Substitutions in a minibinder against a CYTH domain protein

The target was a CYTH domain-containing protein from Lentisphaerota: MNIEIERKFLVDNWDWWQSGLAWLHLRQGYFERAPGYALRVRIQEQKALLSIKGEAEGLARLEYEYEIPLQEGEELLAGFCKDRIIEKTRYFIPQEDRLWEIDVYYGKNRGLITAEIELPEPDCPFRRPAWLGRELSADFRYSNENLARQAAPSFV

The starting binder had 65 residues: GAEGYKLKNPELYDELMKEIFETLKGNQDKMFEKPDEVYYAFLEYENDEDAYLEVLKEIVKEVKQ

Computed backbone of the complex, before any changes:
């Protein structure tokens, strides 16, 4: 069973950024909306991932993810996702035994920065970094499924 | 990190990125457009690092004006 538990936060500053951070450029697209799940293709570096995400239950959701041939991923992105595209750079910031993923969005969501932390359990404590903003975990408008379709309502 | 990109000149890249992004830490007027420019330049020149670095140099000039 592949359960992802994560919390998501707004970031309204660049104080976390430093030269030499690990990063990854992500292009991802969403297929047409279906009841109960989201189907996504993502291009990262030289590989493609096909993912199915279930609806969230609190902070948890089922996620299944499969590497597919890069060319097929590009064809799916171009052929089935239309304008439901997310472009972002993901930065990785280690903190003790946790890993923060800070996403800097481009295009229709330019100016949005989010931070996510995957947790072993929904109420697991973690130290709040000084650059962390308000929590977005329960706000569907900041889900990537929604951000692909329309810009977030506010960045401040 | 592990998913980072292999560059011919990583030291120059890091220097240029630092010059661009450090200016964002106190400059709200440029906070959102320069990262966008850097990203789309990467996509345009992903097979031509020299051209990409030249674009980054131009962005450095802009943020220092």
């Amino acid at each position: 069973m592949n359960i992802e538990i994560e919390r998501k936060f707004l970031v309204d500053n660049w104080d976390w950024w430093q030269s030499g951070l690990a990063w990854l450029h992500l292009r991802q697209g969403y297929f047409e909306r279906a009841p109960g799940y989201a189907l996504r293709v993502r291009i990262q570096e030289q590989k493609a991932l096909l993912s199915i995400k279930g609806e969230a239950e609190g902070l948890a959701r089922l996620e299944y993810e499969y590497e597919i041939p890069l060319q097929e991923g590009e064809e799916l992105l171009a052929g089935f996702c239309k304008d439901r595209i997310i472009e972002k750079t993901r930065y990785f910031i280690p903190q003790e035994d946790r890993l923060w993923e800070i996403d800097v969005y481009y295009g229709k969501n330019r100016g949005l920065i989010t931070a996510e932390i995957e947790l072993p359990e929904p109420d697991c404590p973690f130290r709040r970094p000084a650059w962390l903003g308000r929590e977005l975990s329960a706000d569907f408008r900041y889900s990537n499924e929604n951000l692909a379709r329309q810009a977030a309502p506010s960045f401040v | 990190g592990a998913e980072g990109y292999k560059l011919k000149n990583p030291e120059l890249y890091d220097e240029l990125m630092k010059e661009i992004f450090e200016t964002l830490k106190g400059n709200q007027d440029k906070m959102f457009e320069k990262p966008d420019e850097v990203y789309y330049a990467f996509l345009e020149y992903e097979n031509d690092e020299d051209a990409y670095l030249e674009v980054l140099k131009e962005i450095v000039k802009e943020v220092k004006q």

The site combined target strands bearing W23, H25 and E87 with loops bearing W14, W17, Y106 and R110. The binder met it with an N-terminal loop and two helices. All structures and binding outcomes here came from computation, not measurement. Each round modified the best design so far, called the reference.

Round 1 combined Y5->F, E22->P and Y39->N. Loop residue Y5 had rested on target W23 and E45, and E22, in helix 1, had grazed target W17. Y39, in helix 2, had contacted target H25 and Y106 and hydrogen-bonded to E87. The set made for a far worse predicted binder, with no reliable placement on the target. Losing the Y39 ring or putting proline in a helix could each have been responsible.

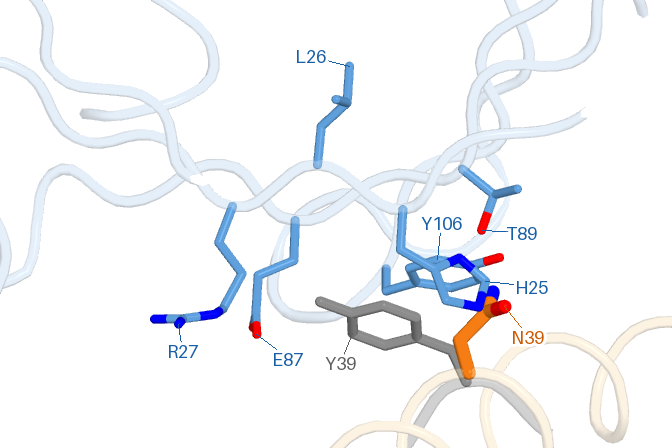
Y39->N overlaid on the earlier pose near target H25, E87 and Y106, with the old side chain gray, the new one orange and target residues blue. Each close-up shows one of several predicted models, with close polar atoms joined by dashes; the discussion ignores those that don't recur across predictions.

Round 2 tried D14->E in helix 1, where the backbone had hydrogen-bonded to target S19. Predicted binding stayed put. Glutamate bonded to the backbone of target G20 instead, apparently an even trade, and was not kept.

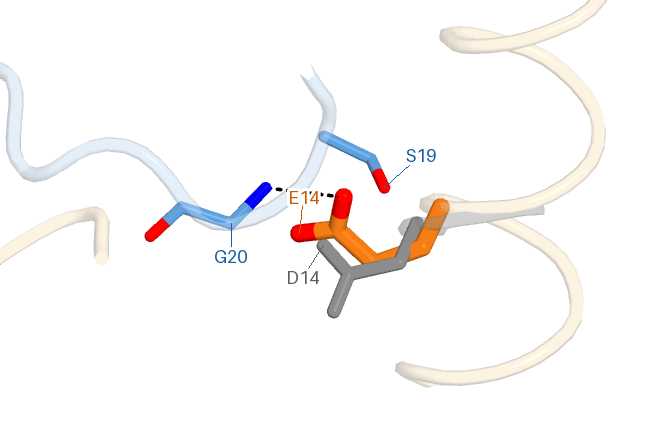
D14->E beside target S19 and G20.

Round 3 combined G1->I, Y5->L and Y39->D. G1 had brushed target L21, A22 and W23, while the tyrosines held their starting contacts. Binding was presumably much reduced, and no dependable pose emerged. Aspartate might have repelled target E87, though its effect was not isolated.

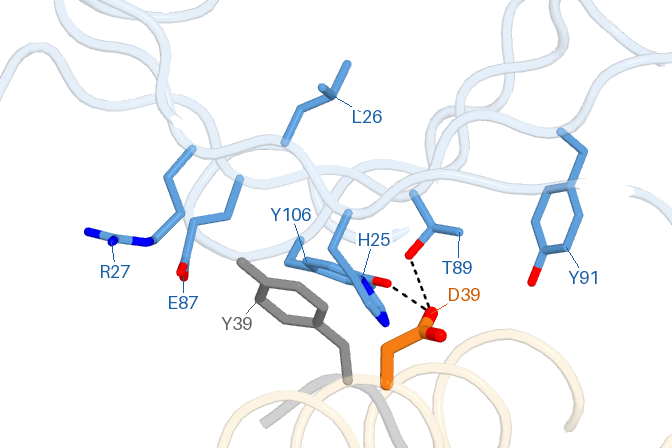
Y39->D near target H25, E87 and Y106.

Round 4 tried L24->H in helix 1, where leucine had leaned on target W14. The variant's predicted affinity rose, making it the reference. Histidine made no lasting target contact, but binder A2 reached target F92, and binder Y13 and the Y5 backbone hydrogen-bonded to target W23. Any benefit was probably indirect, through a change in how the binder sat.

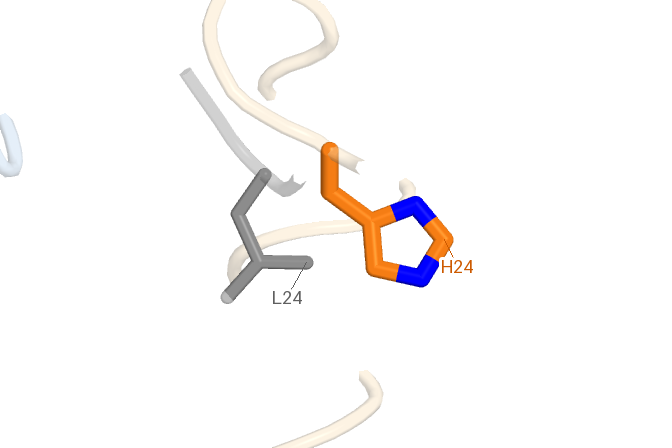
L24->H, with the old binder overlaid on the new pose and no target residue near enough to draw.

Round 5 paired Y13->F with Y39->S. Y13, in helix 1, had lain against target W23 and bonded to it, and Y39 still met target H25, E87 and Y106. The swaps left a far weaker predicted binder that could not be placed with confidence. All three failures to find a pose had replaced Y39 with a small polar residue, suggesting that its ring mattered, although it never changed alone.

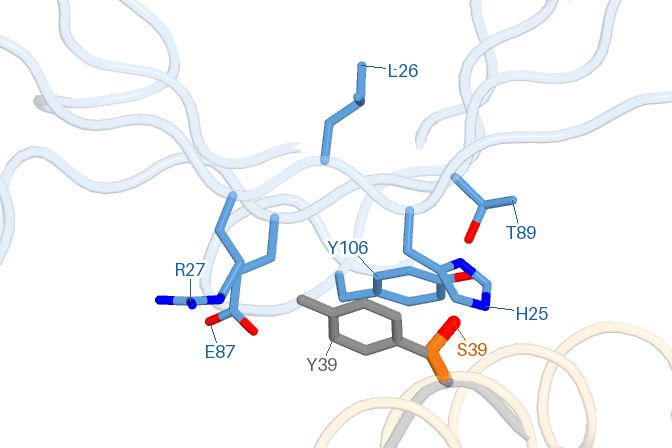
Y39->S overlaid on the earlier pose near target H25, E87 and Y106.

Round 6 tried M31->A in helix 2, where methionine had touched target W14. This made for an essentially unchanged binder in the prediction, and the reference stood. Alanine scarcely reached W14, so the longer side chain seemed dispensable.

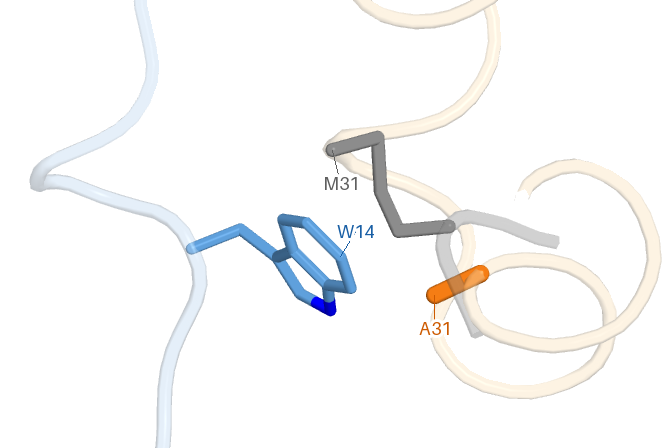
M31->A beside target W14.

Round 7 paired E3->H with F32->Y. Loop residue E3 had skimmed target A22, and F32, in helix 2, had rested on target W14. Computed binding went down sharply. Histidine touched the target only lightly, tyrosine lay on target G111, and binder Y5, Y13 and F42 lost bonds or packing with target W23. Either substitution might have unsettled the pose.

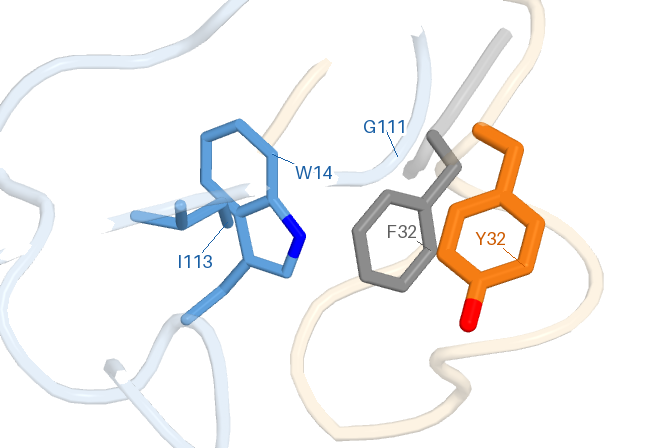
F32->Y near target W14, G111 and I113.

Round 8 paired P35->L with D36->E in helix 2. Proline had contacted target W14, and aspartate had formed a salt bridge with target R110. Binding was presumably enhanced, and both substitutions entered the reference. Leucine spanned target W14 and Y106, while glutamate kept the bridge, lay against Y106 and bonded to the target G107 backbone. A larger nonpolar surface and a longer acid plausibly fitted these loops better, but their shares could not be separated.

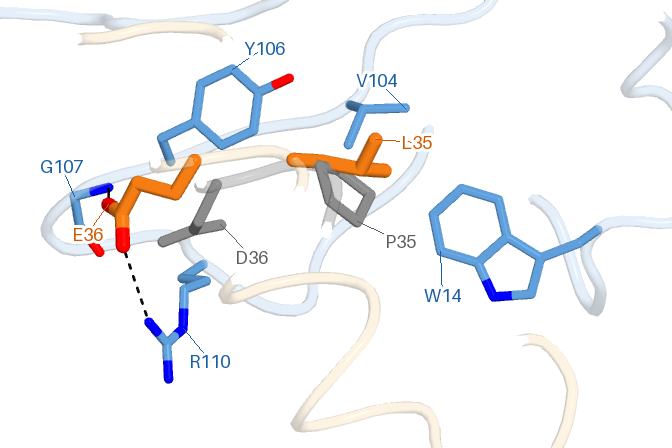
P35->L and D36->E among target W14, Y106, G107 and R110.

Round 9 paired D14->E with L35->R. D14 now only grazed target S19 and G20, and L35 touched target W14 and Y106. Affinity probably stayed level with the reference, which was retained. Glutamate bonded to target S19 and G20, and arginine lay on target W14 and W17 and bonded to Y91. Its long side chain may have stood in for leucine's packing, but the added bonds brought no evident gain.

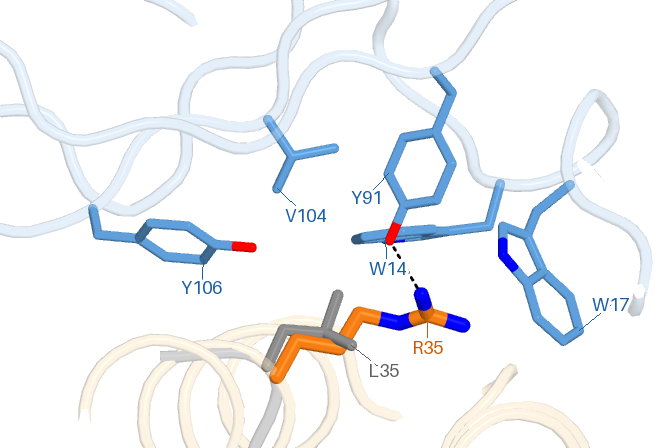
L35->R near target W14, W17, Y91 and Y106.

Round 10 combined F21->H, H24->L and Q28->S. F21, in helix 1, had contacted target W14 and W17, H24 had no stable partner, and Q28 had touched and hydrogen-bonded to W14. The swaps left a stronger predicted binder, the new reference. H21 preserved the ring packing and added a hydrogen bond to W17, S28 kept the bond to W14, and the restored L24 made no lasting contact. A polar ring may have suited the tryptophans, which offer both flat faces and NH donors, though no substitution was tested separately.

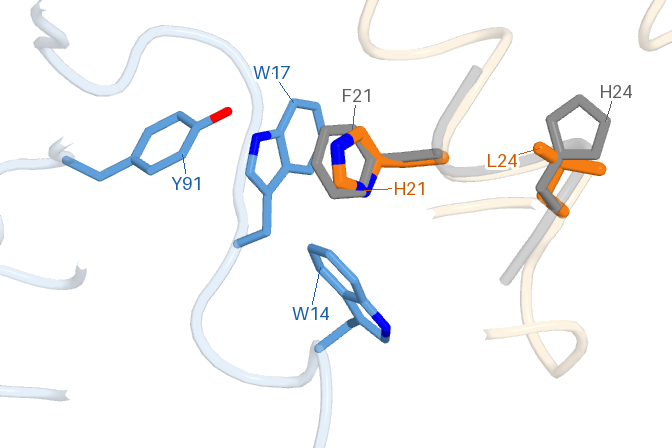
F21->H and H24->L, with target W14, W17 and Y91.

Round 11 tried E33->L in helix 2, where glutamate had just reached target R110. This made for a similar predicted binder and was not adopted. Leucine settled against R110 as binder E36 lost its packing there, perhaps merely exchanging one contact for another.

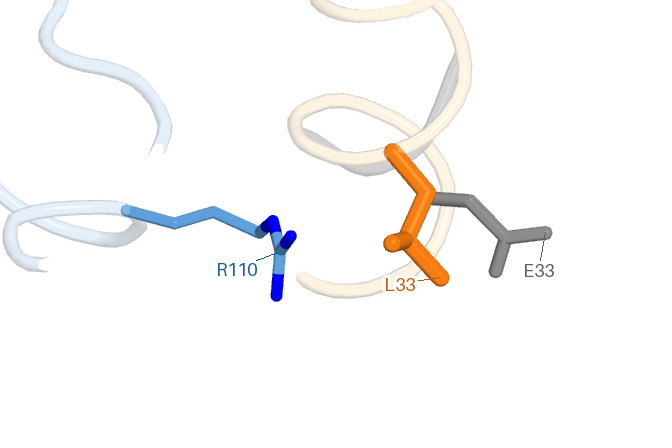
E33->L beside target R110.

Round 12 tried F32->S. The ring by now touched target W14, V104, R110, G111 and I113. Modelled binding stayed put, as did the reference. Serine touched only R110, and the contacts did not explain why losing so much packing cost so little.

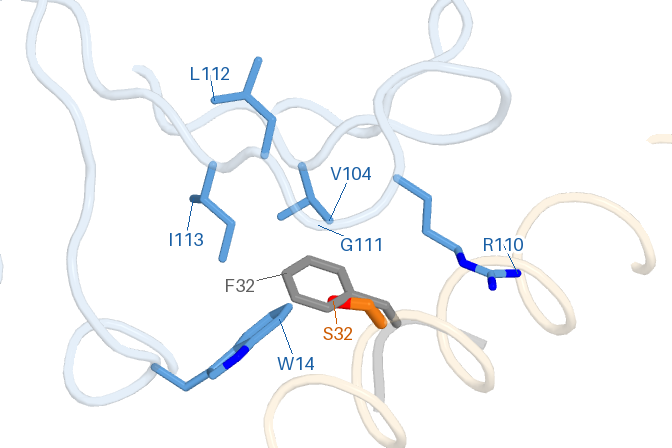
F32->S near target W14, V104, R110 and I113.

Round 13 paired D14->P with F32->Y. The D14 backbone had again bonded to target S19, and F32 occupied the same patch. Binding was presumably greatly reduced. Tyrosine kept the packing and bonded to the backbone of target G111 and L112, while proline touched target W23 and binder Y13 lost its bond there. Proline may have distorted helix 1, but tyrosine, also present in round 7, remained suspect.

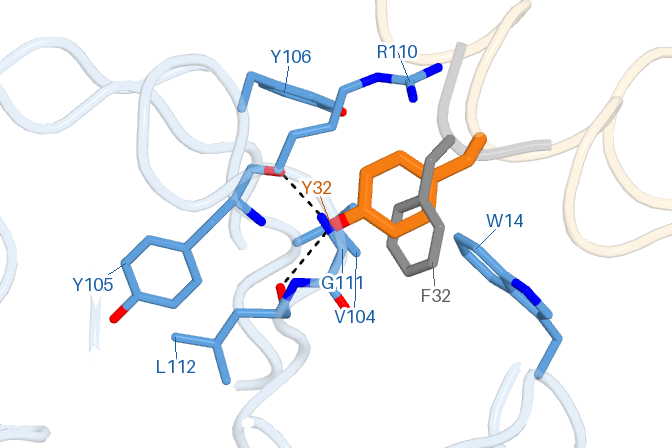
F32->Y among target W14, V104, G111 and L112.

Round 14 combined L7->I, E36->W and F42->H. Loop residue L7 had touched target W23, E36 had engaged target Y106, G107 and R110, and F42, in helix 2, had rested on target W23 and H25. Affinity probably sank below the reference. H42 kept both partners, but I7 lost steady contact and W36 retained only Y106. Losing the salt bridge and backbone bond was one plausible cause.

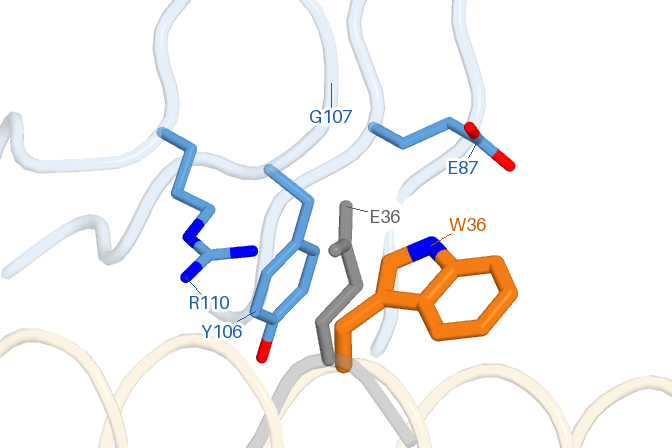
E36->W near target Y106, G107 and R110.

Round 15 paired G1->S with Y40->F. The G1 backbone had bonded to target E45, and Y40, in helix 2, to target E87. The swaps left an equally good predicted binder and were not kept. Both bonds disappeared, suggesting that neither was essential.

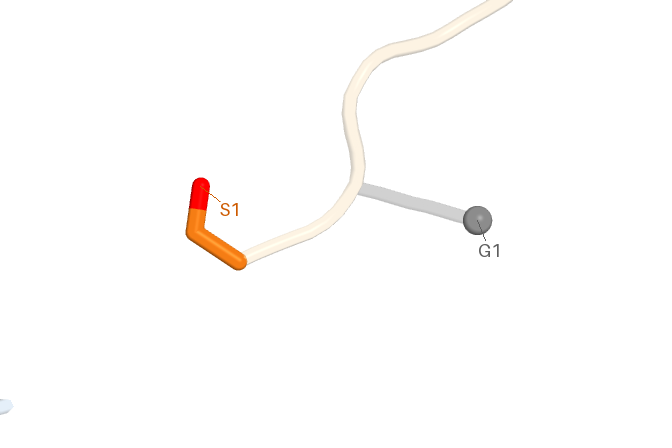
G1->S, with the old binder overlaid on the new pose and no target residue within drawing range.

Round 16 paired F42->E with L43->F in helix 2. F42 had covered target W23 and H25, and L43 had brushed target R27 and E87. The pair made for a worse predicted binder. Both new residues touched H25, but position 42 and binder L7 lost W23, so poorer coverage of that tryptophan may have been the cost.

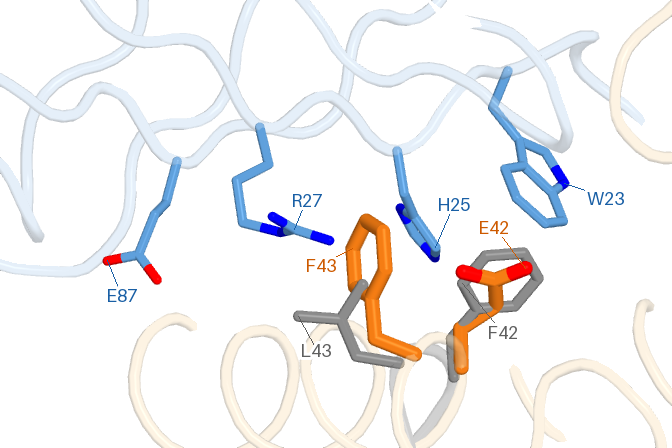
F42->E and L43->F near target W23, H25, R27 and E87.

The best design came from round 10. It was predicted to bind far better than the start, with a confidently modelled interface, and differed by F21->H, Q28->S, P35->L and D36->E: GAEGYKLKNPELYDELMKEIHETLKGNSDKMFEKLEEVYYAFLEYENDEDAYLEVLKEIVKEVKQ

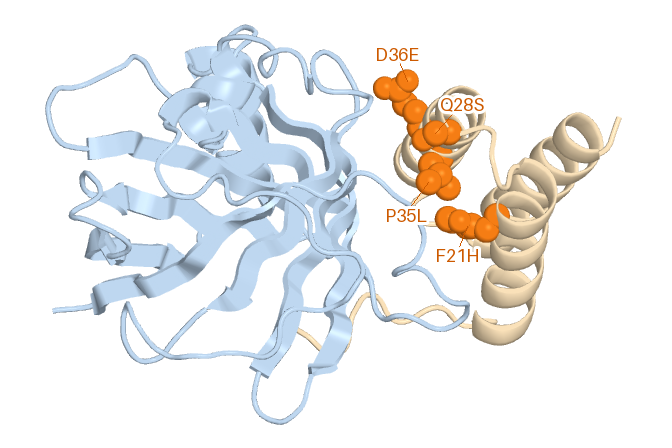
The final complex, with the target pale blue, the binder pale orange and side chains changed from the start as orange spheres.

The predictions favored a binder that covered the target's aromatic residues and placed polar groups at their edges. Around target W14 and W17, they favored histidine at binder position 21, serine at 28 and leucine or another long side chain at 35. Target W23 appeared to want Y5, L7, Y13 and a ring at 42. Tyrosine at 39 suited target H25, E87 and Y106, and glutamate at 36 suited target G107 and R110. Binder positions 31, 33 and 40 tolerated the changes tried, and 32 accepted serine.

The predictions disfavored designs with small polar residues at 39, tyrosine at 32, proline in helix 1, tryptophan at 36 or glutamate at 42. Each appeared only alongside other substitutions, so these cautions remained inferences.